# Mutations in a minibinder against a pentatricopeptide repeat protein

The target is a pentatricopeptide repeat-containing protein from rosids.

Target sequence: MMESGHFPDAVTYTSLMNGMCREGDALGALAMLGEMEAKGCSPNSCTYNTLLHGLCKGRLLDKAIEFYLMMKVSGIKLETASYATMLRALCREGRVAEAYEVFDYAVGSKSLTDVDAYSTLESTLKWLKRAREQGLAV

Starting binder: SKKEILLNKLIVSILLLEIVRKRMNEFFKSEDYNSEESKELKKRYENLEKEIIEEIQKILKDLEEVAKEEEEQ

Predicted complex (target, then binder):
């Protein structure tokens, strides 16, 4: 399959990180980012957004916030889905003021268009509705 | 507890309502929102606001039922 792959490319690293996150090893996926850079493979926007999603789903919210702040300072664009994931994670853990601040900054800085802002809010409401209907709010 | 879960959902729903209302107020004040695309987005935000209000009402009903169940025990 990979005939000349002495070093995995960015797509391969990102896929491995995603797999690690799905298995509950978001910290291992974060360490993989360091290996990726050390091997001279530059992470791309997809890599960073995948890791942010994994940190949120892995309930490593303090790490996710630190990672979000690093992405923001570095000028790395968050996908609309990443904002939705962060908003839900912050709300799930009762950090409502921080959820508001992240969203307000995203809209004020034009990181989200008004259409994308609508999509983010709609997806968060759908998540909330599903949790109520299933009776499995956690 | 079931009550604590419902209270958290209520708080999140109120946050969503506040954000939606803030966006509607800021987004729809501009003269640039007269196109057909802008009118459709305005309608979507208005529908979203209504859905959030309905969700809050449902959560409040659920809280009332939980309170009754706890008194009966």

All structures and binding effects are predictions from computer-generated interfaces, not measurements.

## Round 1: L41R and I59L

With L41R and I59L, the binder is predicted to grip the target far worse than the starting design, which remains the current lead. No reliable binding arrangement emerges. Binder L41 normally rests against target D114, V115 and Y118, whereas I59 only grazes target R132. A charged arginine may suit the largely nonpolar pocket poorly.

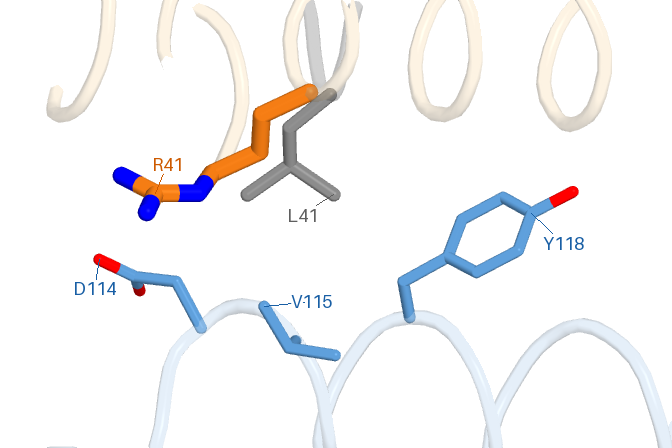
L41R overlaid on the earlier pose near target D114, V115 and Y118, with the old side chain gray, the new orange and target residues blue. These views use one predicted model apiece and draw its polar contacts as dashes; some don't hold up in repeat predictions, and the text doesn't count them.

## Round 2: K9Q and N47D

The binder bearing K9Q and N47D is predicted to stick better and becomes the current lead. Like the lysine, Q9 hydrogen-bonds to the backbone of target A131; it also bonds to that of L136 but leaves L128. Removing a positive charge beside target R132 may help. Binder position 47 makes no lasting contact either way, though the mutations are not separated.

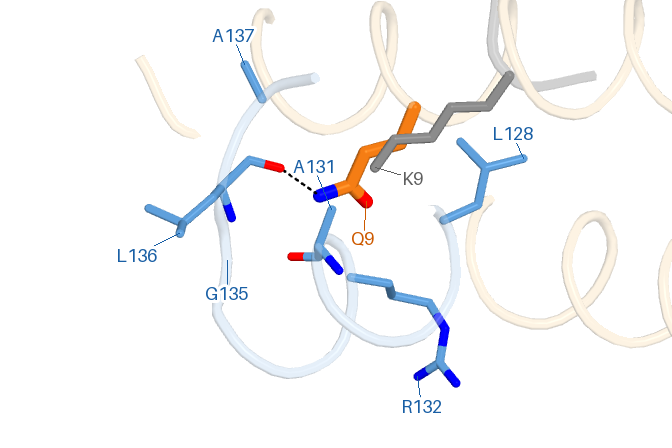
K9Q with target L128, A131, R132 and L136.

## Round 3: S13E, I19M and L41W

Upon S13E, I19M and L41W, the complex is predicted to form far less readily. The binder shifts: E13 forms a salt bridge with target R88, M19 trades target Y100 for L112 and L121, and W41 lands by target C46, N49, E79 and A81. Tryptophan may be too bulky for the original leucine site.

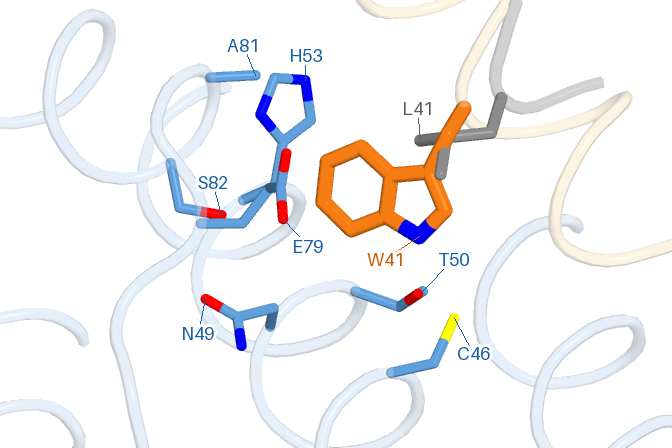
L41W near target C46, N49, E79 and A81, with the old binder overlaid on the new pose.

## Round 4: V20P, L48I and K58W

If V20P, L48I and K58W were made, binding would probably be severely compromised. The variant cannot be placed with confidence. In the lead, binder V20 touches target L121, L48 lies against Y118, L121, E122 and L125, and K58 sits beside R132. Proline breaks backbone hydrogen bonding and could distort the first helix.

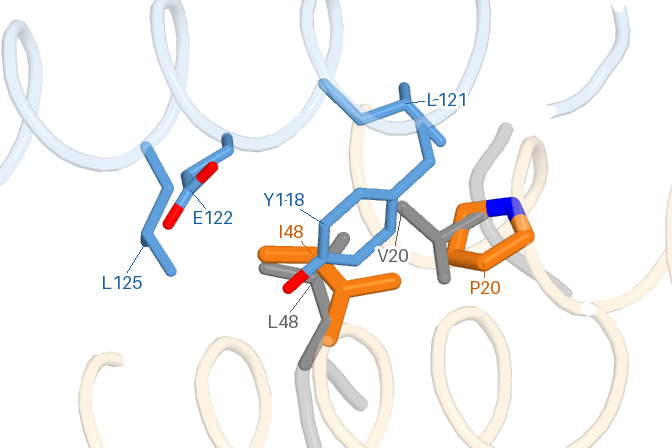
L48I and V20P with target Y118, L121, E122 and L125.

## Round 5: L15Q, I19L and I52V

L15Q, I19L and I52V likely make the binder neither tighter nor looser, so the current lead stands. Q15 still meets target V96, and V52 still meets target L125. L19 extends from target Y100 to L87, V96, A99 and L121, a gain that might offset the reduced hydrophobic surface at the other positions.

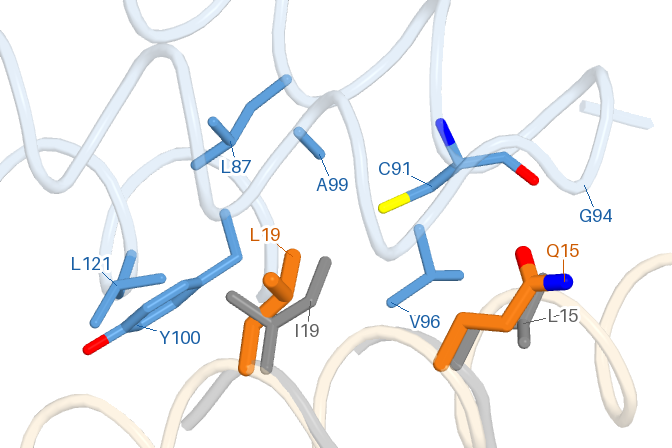
I19L and L15Q with target L87, V96, A99, Y100 and L121.

## Round 6: N8E and V12I

With N8E and V12I, the predicted grip is much weaker. Binder N8 hydrogen-bonds to the backbone of target V138; E8 loses that bond and merely brushes the region, perhaps because glutamate lacks an amide donor. The larger I12 keeps target L128 and V138 but exchanges C91 for R92.

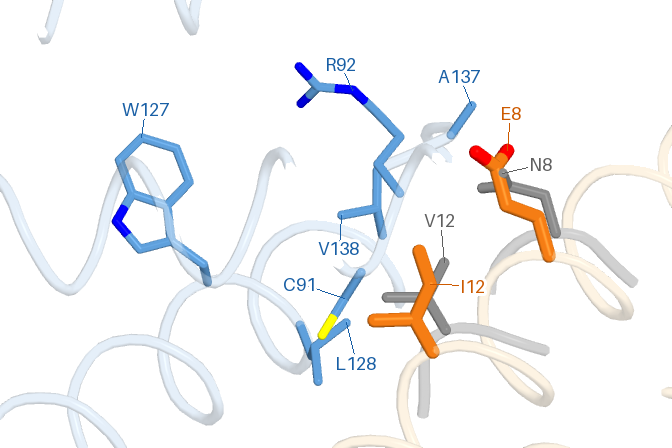
V12I and N8E with target C91, R92, L128, A137 and V138.

## Round 7: L48M and E51S

The binder bearing L48M and E51S is predicted to stick worse than the current lead. M48 retains target Y118, L121 and E122, but both mutated positions lose target L125. S51 also replaces a salt bridge to target K129 with a hydrogen bond, plausibly a weaker link.

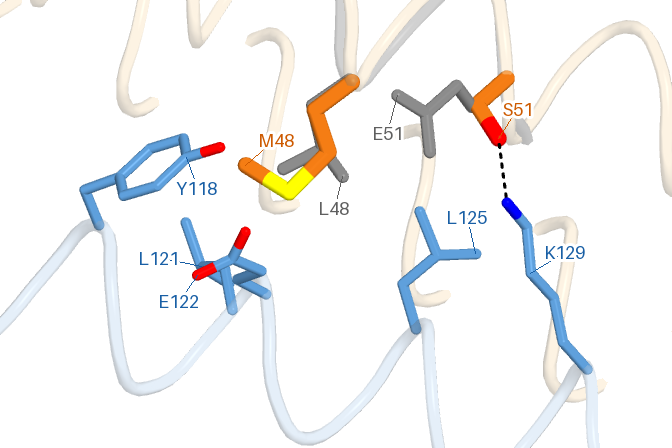
L48M and E51S with target Y118, L121, E122, L125 and K129.

## Round 8: E18I and R44F

Upon E18I and R44F, the complex is expected to form much less readily, and no dependable arrangement is found. Binder E18 only skims target Y100, while R44 lies against target Y118. Exchanging charged side chains for hydrophobic ones may be unfavorable at these positions.

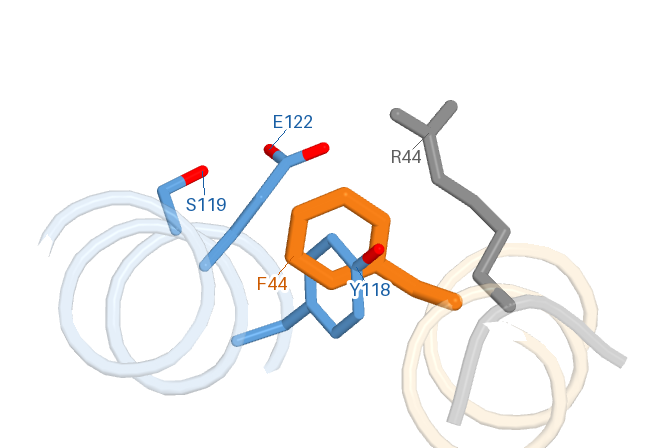
R44F overlaid on the earlier pose near target Y118, S119 and E122.

## Round 9: F27H and L41R

If F27H and L41R were made, binding would probably be badly impaired. Placement is again uncertain. Binder F27 and L41 both contact target D114, and both replacements are more polar. L41R also appears in round 1, which strengthens the suspicion against it without isolating it.

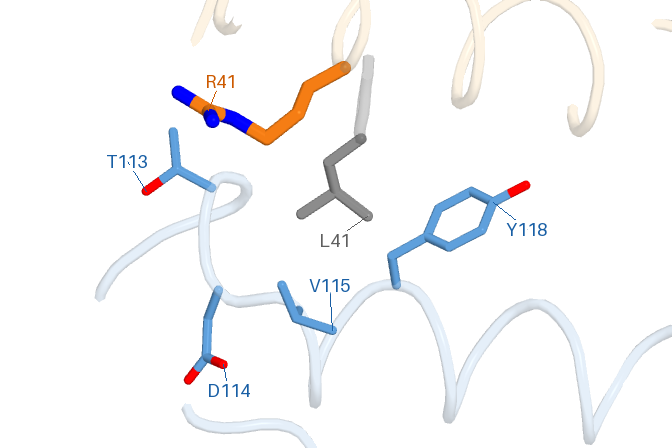
L41R with target T113, D114, V115 and Y118.

## Round 10: N8Q, I19L and E51D

N8Q, I19L and E51D likely make a tighter binder, and this variant becomes the current lead. The longer Q8 keeps the hydrogen bond to the backbone of target V138 and adds one to that of R92. L19 reaches beyond target Y100 to F103 and L121, while D51 preserves the salt bridge to target K129. Extra bonding and fuller hydrophobic contact may both contribute.

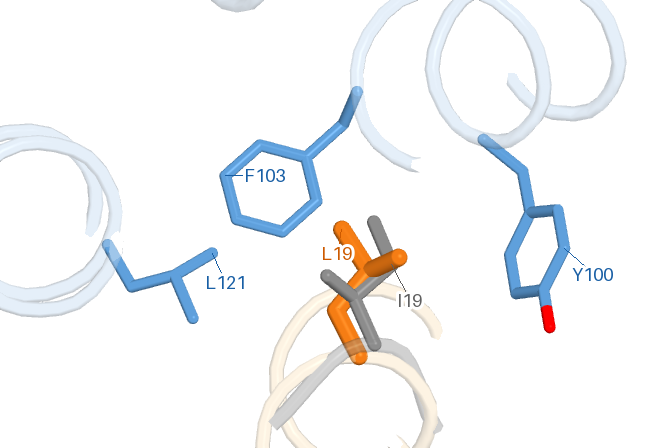
I19L with target Y100, F103 and L121, the old binder overlaid on the new pose.

## Round 11: L15V, R44M and L48W

With L15V, R44M and L48W, the modelled grip is far weaker. The binder relocates. V15 leaves target V96 and Y100 for A117 and T120, while M44 and W48 abandon target Y118 for the region around N49, where W48 hydrogen-bonds to H53. Tryptophan may not fit the space that leucine fills.

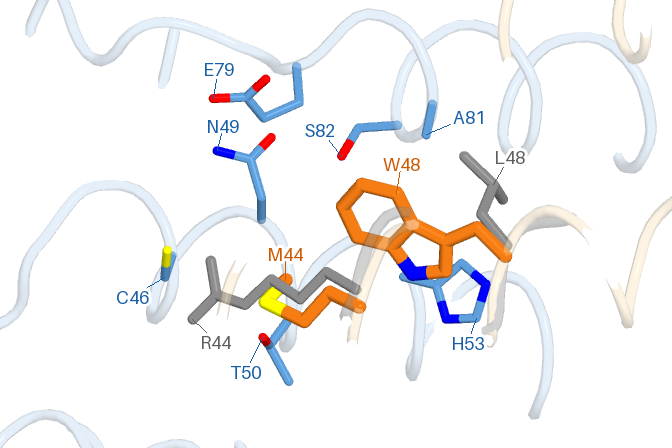
L48W and R44M near target C46, N49, T50 and H53, with the old binder overlaid on the new pose.

## Round 12: Q8E, L48R and K58Q

The binder bearing Q8E, L48R and K58Q is predicted to stick far worse, with no trustworthy placement. Glutamate removes the amide that bonds to the backbone of target R92 and V138, and arginine brings charge into the contact with target Y118 and L121. Either could be costly; binder K58 hardly contacts the target in this lead.

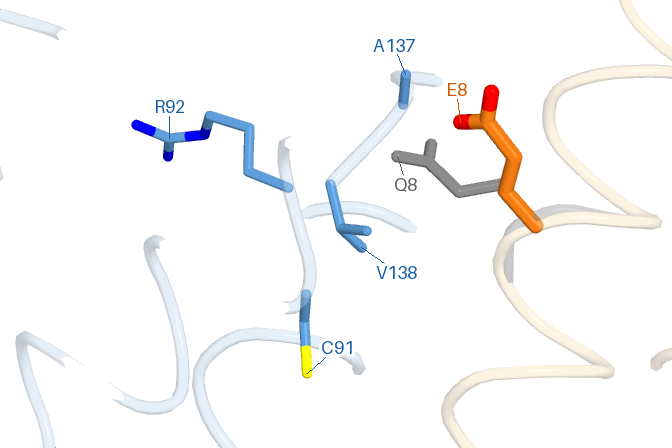
Q8E overlaid on the earlier pose near target C91, R92, A137 and V138.

## Round 13: L16F, Y45S and E55D

Upon L16F, Y45S and E55D, the complex is predicted to form far less readily. F16 adds target L121 and L128 to T124 and L125, and D55 keeps the salt bridge to target R132. However, the short S45 loses the tyrosine's hydrogen bonds to the backbone of target D114 and Y118. That loss, or crowding by F16, may outweigh the added contact.

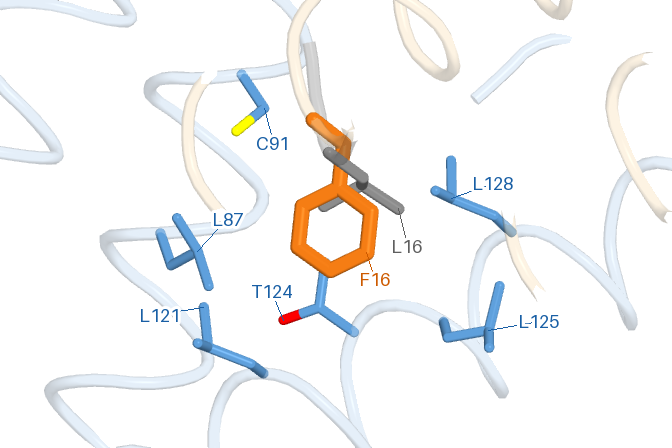
L16F with target L121, T124, L125 and L128, the old binder overlaid on the new pose.

## Round 14: I5N and R44I

If I5N and R44I were made, binding would probably suffer greatly. The model offers no convincing complex. Asparagine reduces the hydrophobic surface that binder I5 presents to target L136 and A137, and isoleucine may be too short to lie along target Y118 as R44 does.

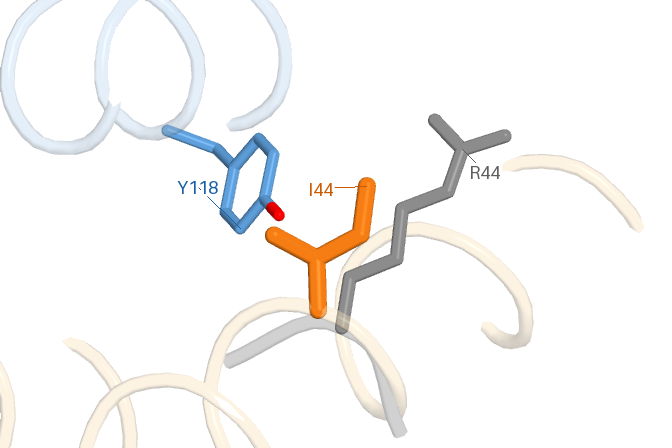
R44I overlaid on the earlier pose near target Y118.

## Round 15: I5N, I11E and R44I

I5N, I11E and R44I likely make a far looser binder, again without a secure placement. Binder I11 normally contacts target V96. Because the other mutations give a similar outcome in round 14, this says little about glutamate there.

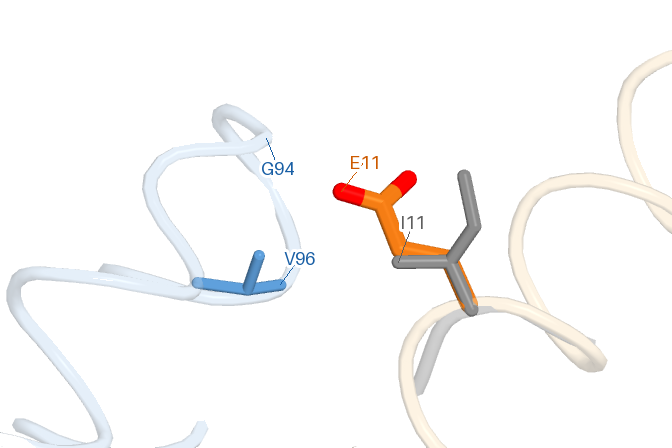
I11E overlaid on the earlier pose near target G94 and V96.

## Round 16: I11E and E18R

With I11E and E18R, the binder is predicted to grip better and becomes the current lead. E11 still touches target V96, so this position can accommodate a charge. R18 lies against target Y100, where glutamate makes no stable contact. Arginine's affinity for aromatic rings may explain the gain, although neither mutation is tried alone.

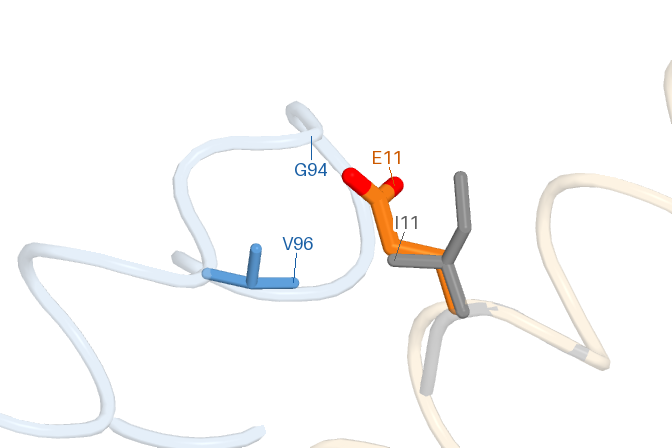
I11E with target G94 and V96.

## Round 17: K2N and Y45D

The binder bearing K2N and Y45D is expected to stick much worse than the current lead and cannot be reliably positioned. Binder K2 has no persistent contact, making Y45D the likelier cause. Like serine in round 13, aspartate lacks tyrosine's ring and reach; it also brings negative charge near target D114.

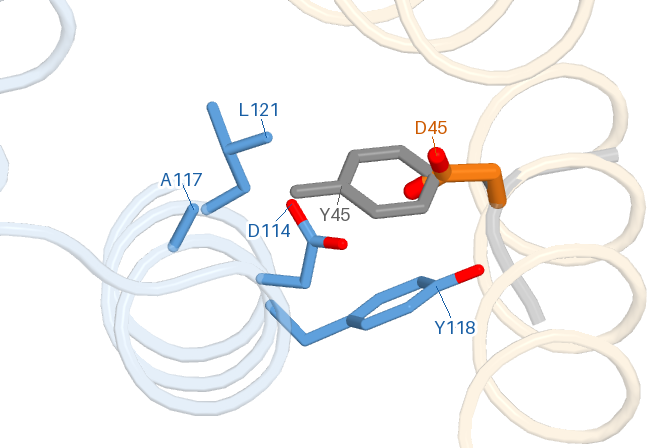
Y45D with target D114, A117, Y118 and L121.

## Round 18: L16K and D51Q

Upon L16K and D51Q, the complex is predicted to form far less readily, and its geometry is unresolved. Lysine would put charge against target T124 and L125, while glutamine cannot keep the salt bridge to target K129. Either may contribute.

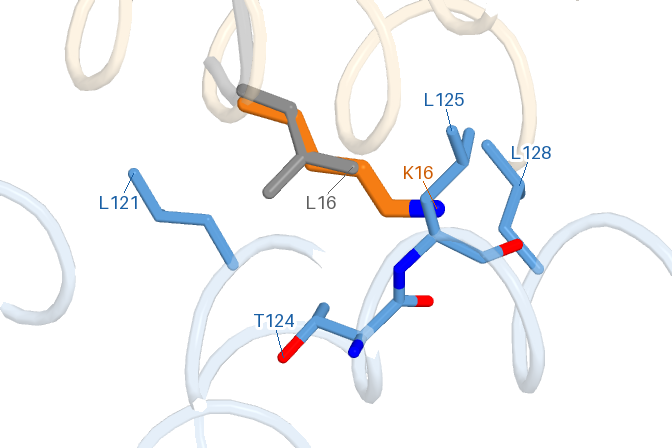
L16K overlaid on the earlier pose near target L121, T124, L125 and L128.

## Final design

The best design comes from round 16 and carries N8Q, K9Q, I11E, E18R, I19L, N47D and E51D. It is predicted to bind far better than the starting design, with a confidently modelled interface.

Final binder: SKKEILLQQLEVSILLLRLVRKRMNEFFKSEDYNSEESKELKKRYEDLEKDIIEEIQKILKDLEEVAKEEEEQ

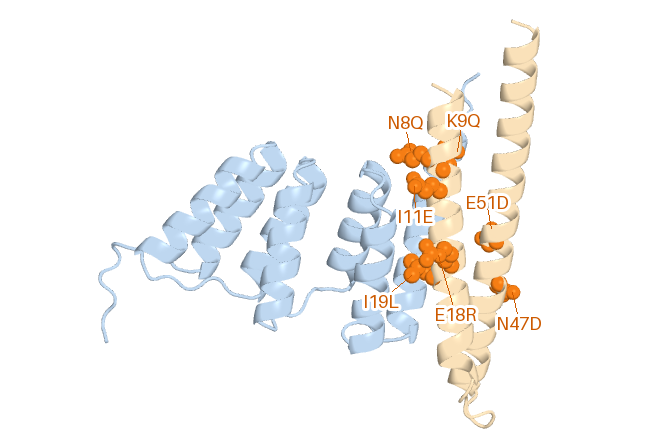
The final complex, with the target pale blue, the binder pale orange and side chains that differ from the start as orange spheres.

## What the target wants from a binder

The predictions favor a core of medium-sized hydrophobic side chains. On the binder's first helix, V12 meets target C91 and L128, L15 meets V96 and Y100, L16 meets T124 and L125, and L19 meets Y100, F103 and L121. On the second, L41 covers target D114 and V115, L48 covers Y118 and L121, and I52 covers L125.

Around this core, they favor neutral amides at binder positions 8 and 9, arginines at 18 and 44 against target Y100 and Y118, and tyrosine at 45 for backbone hydrogen bonds. Complementary charges pair binder K22, R23, D51 and E55 with target D104, D114, K129 and R132, respectively.

Since mutations always arrive together, the cautions are inferences. The predictions argue against charged or bulky aromatic residues at binder positions 16, 41 and 48, glutamate at 8, proline within the first helix, replacing R44, shortening Y45 and neutralizing position 51.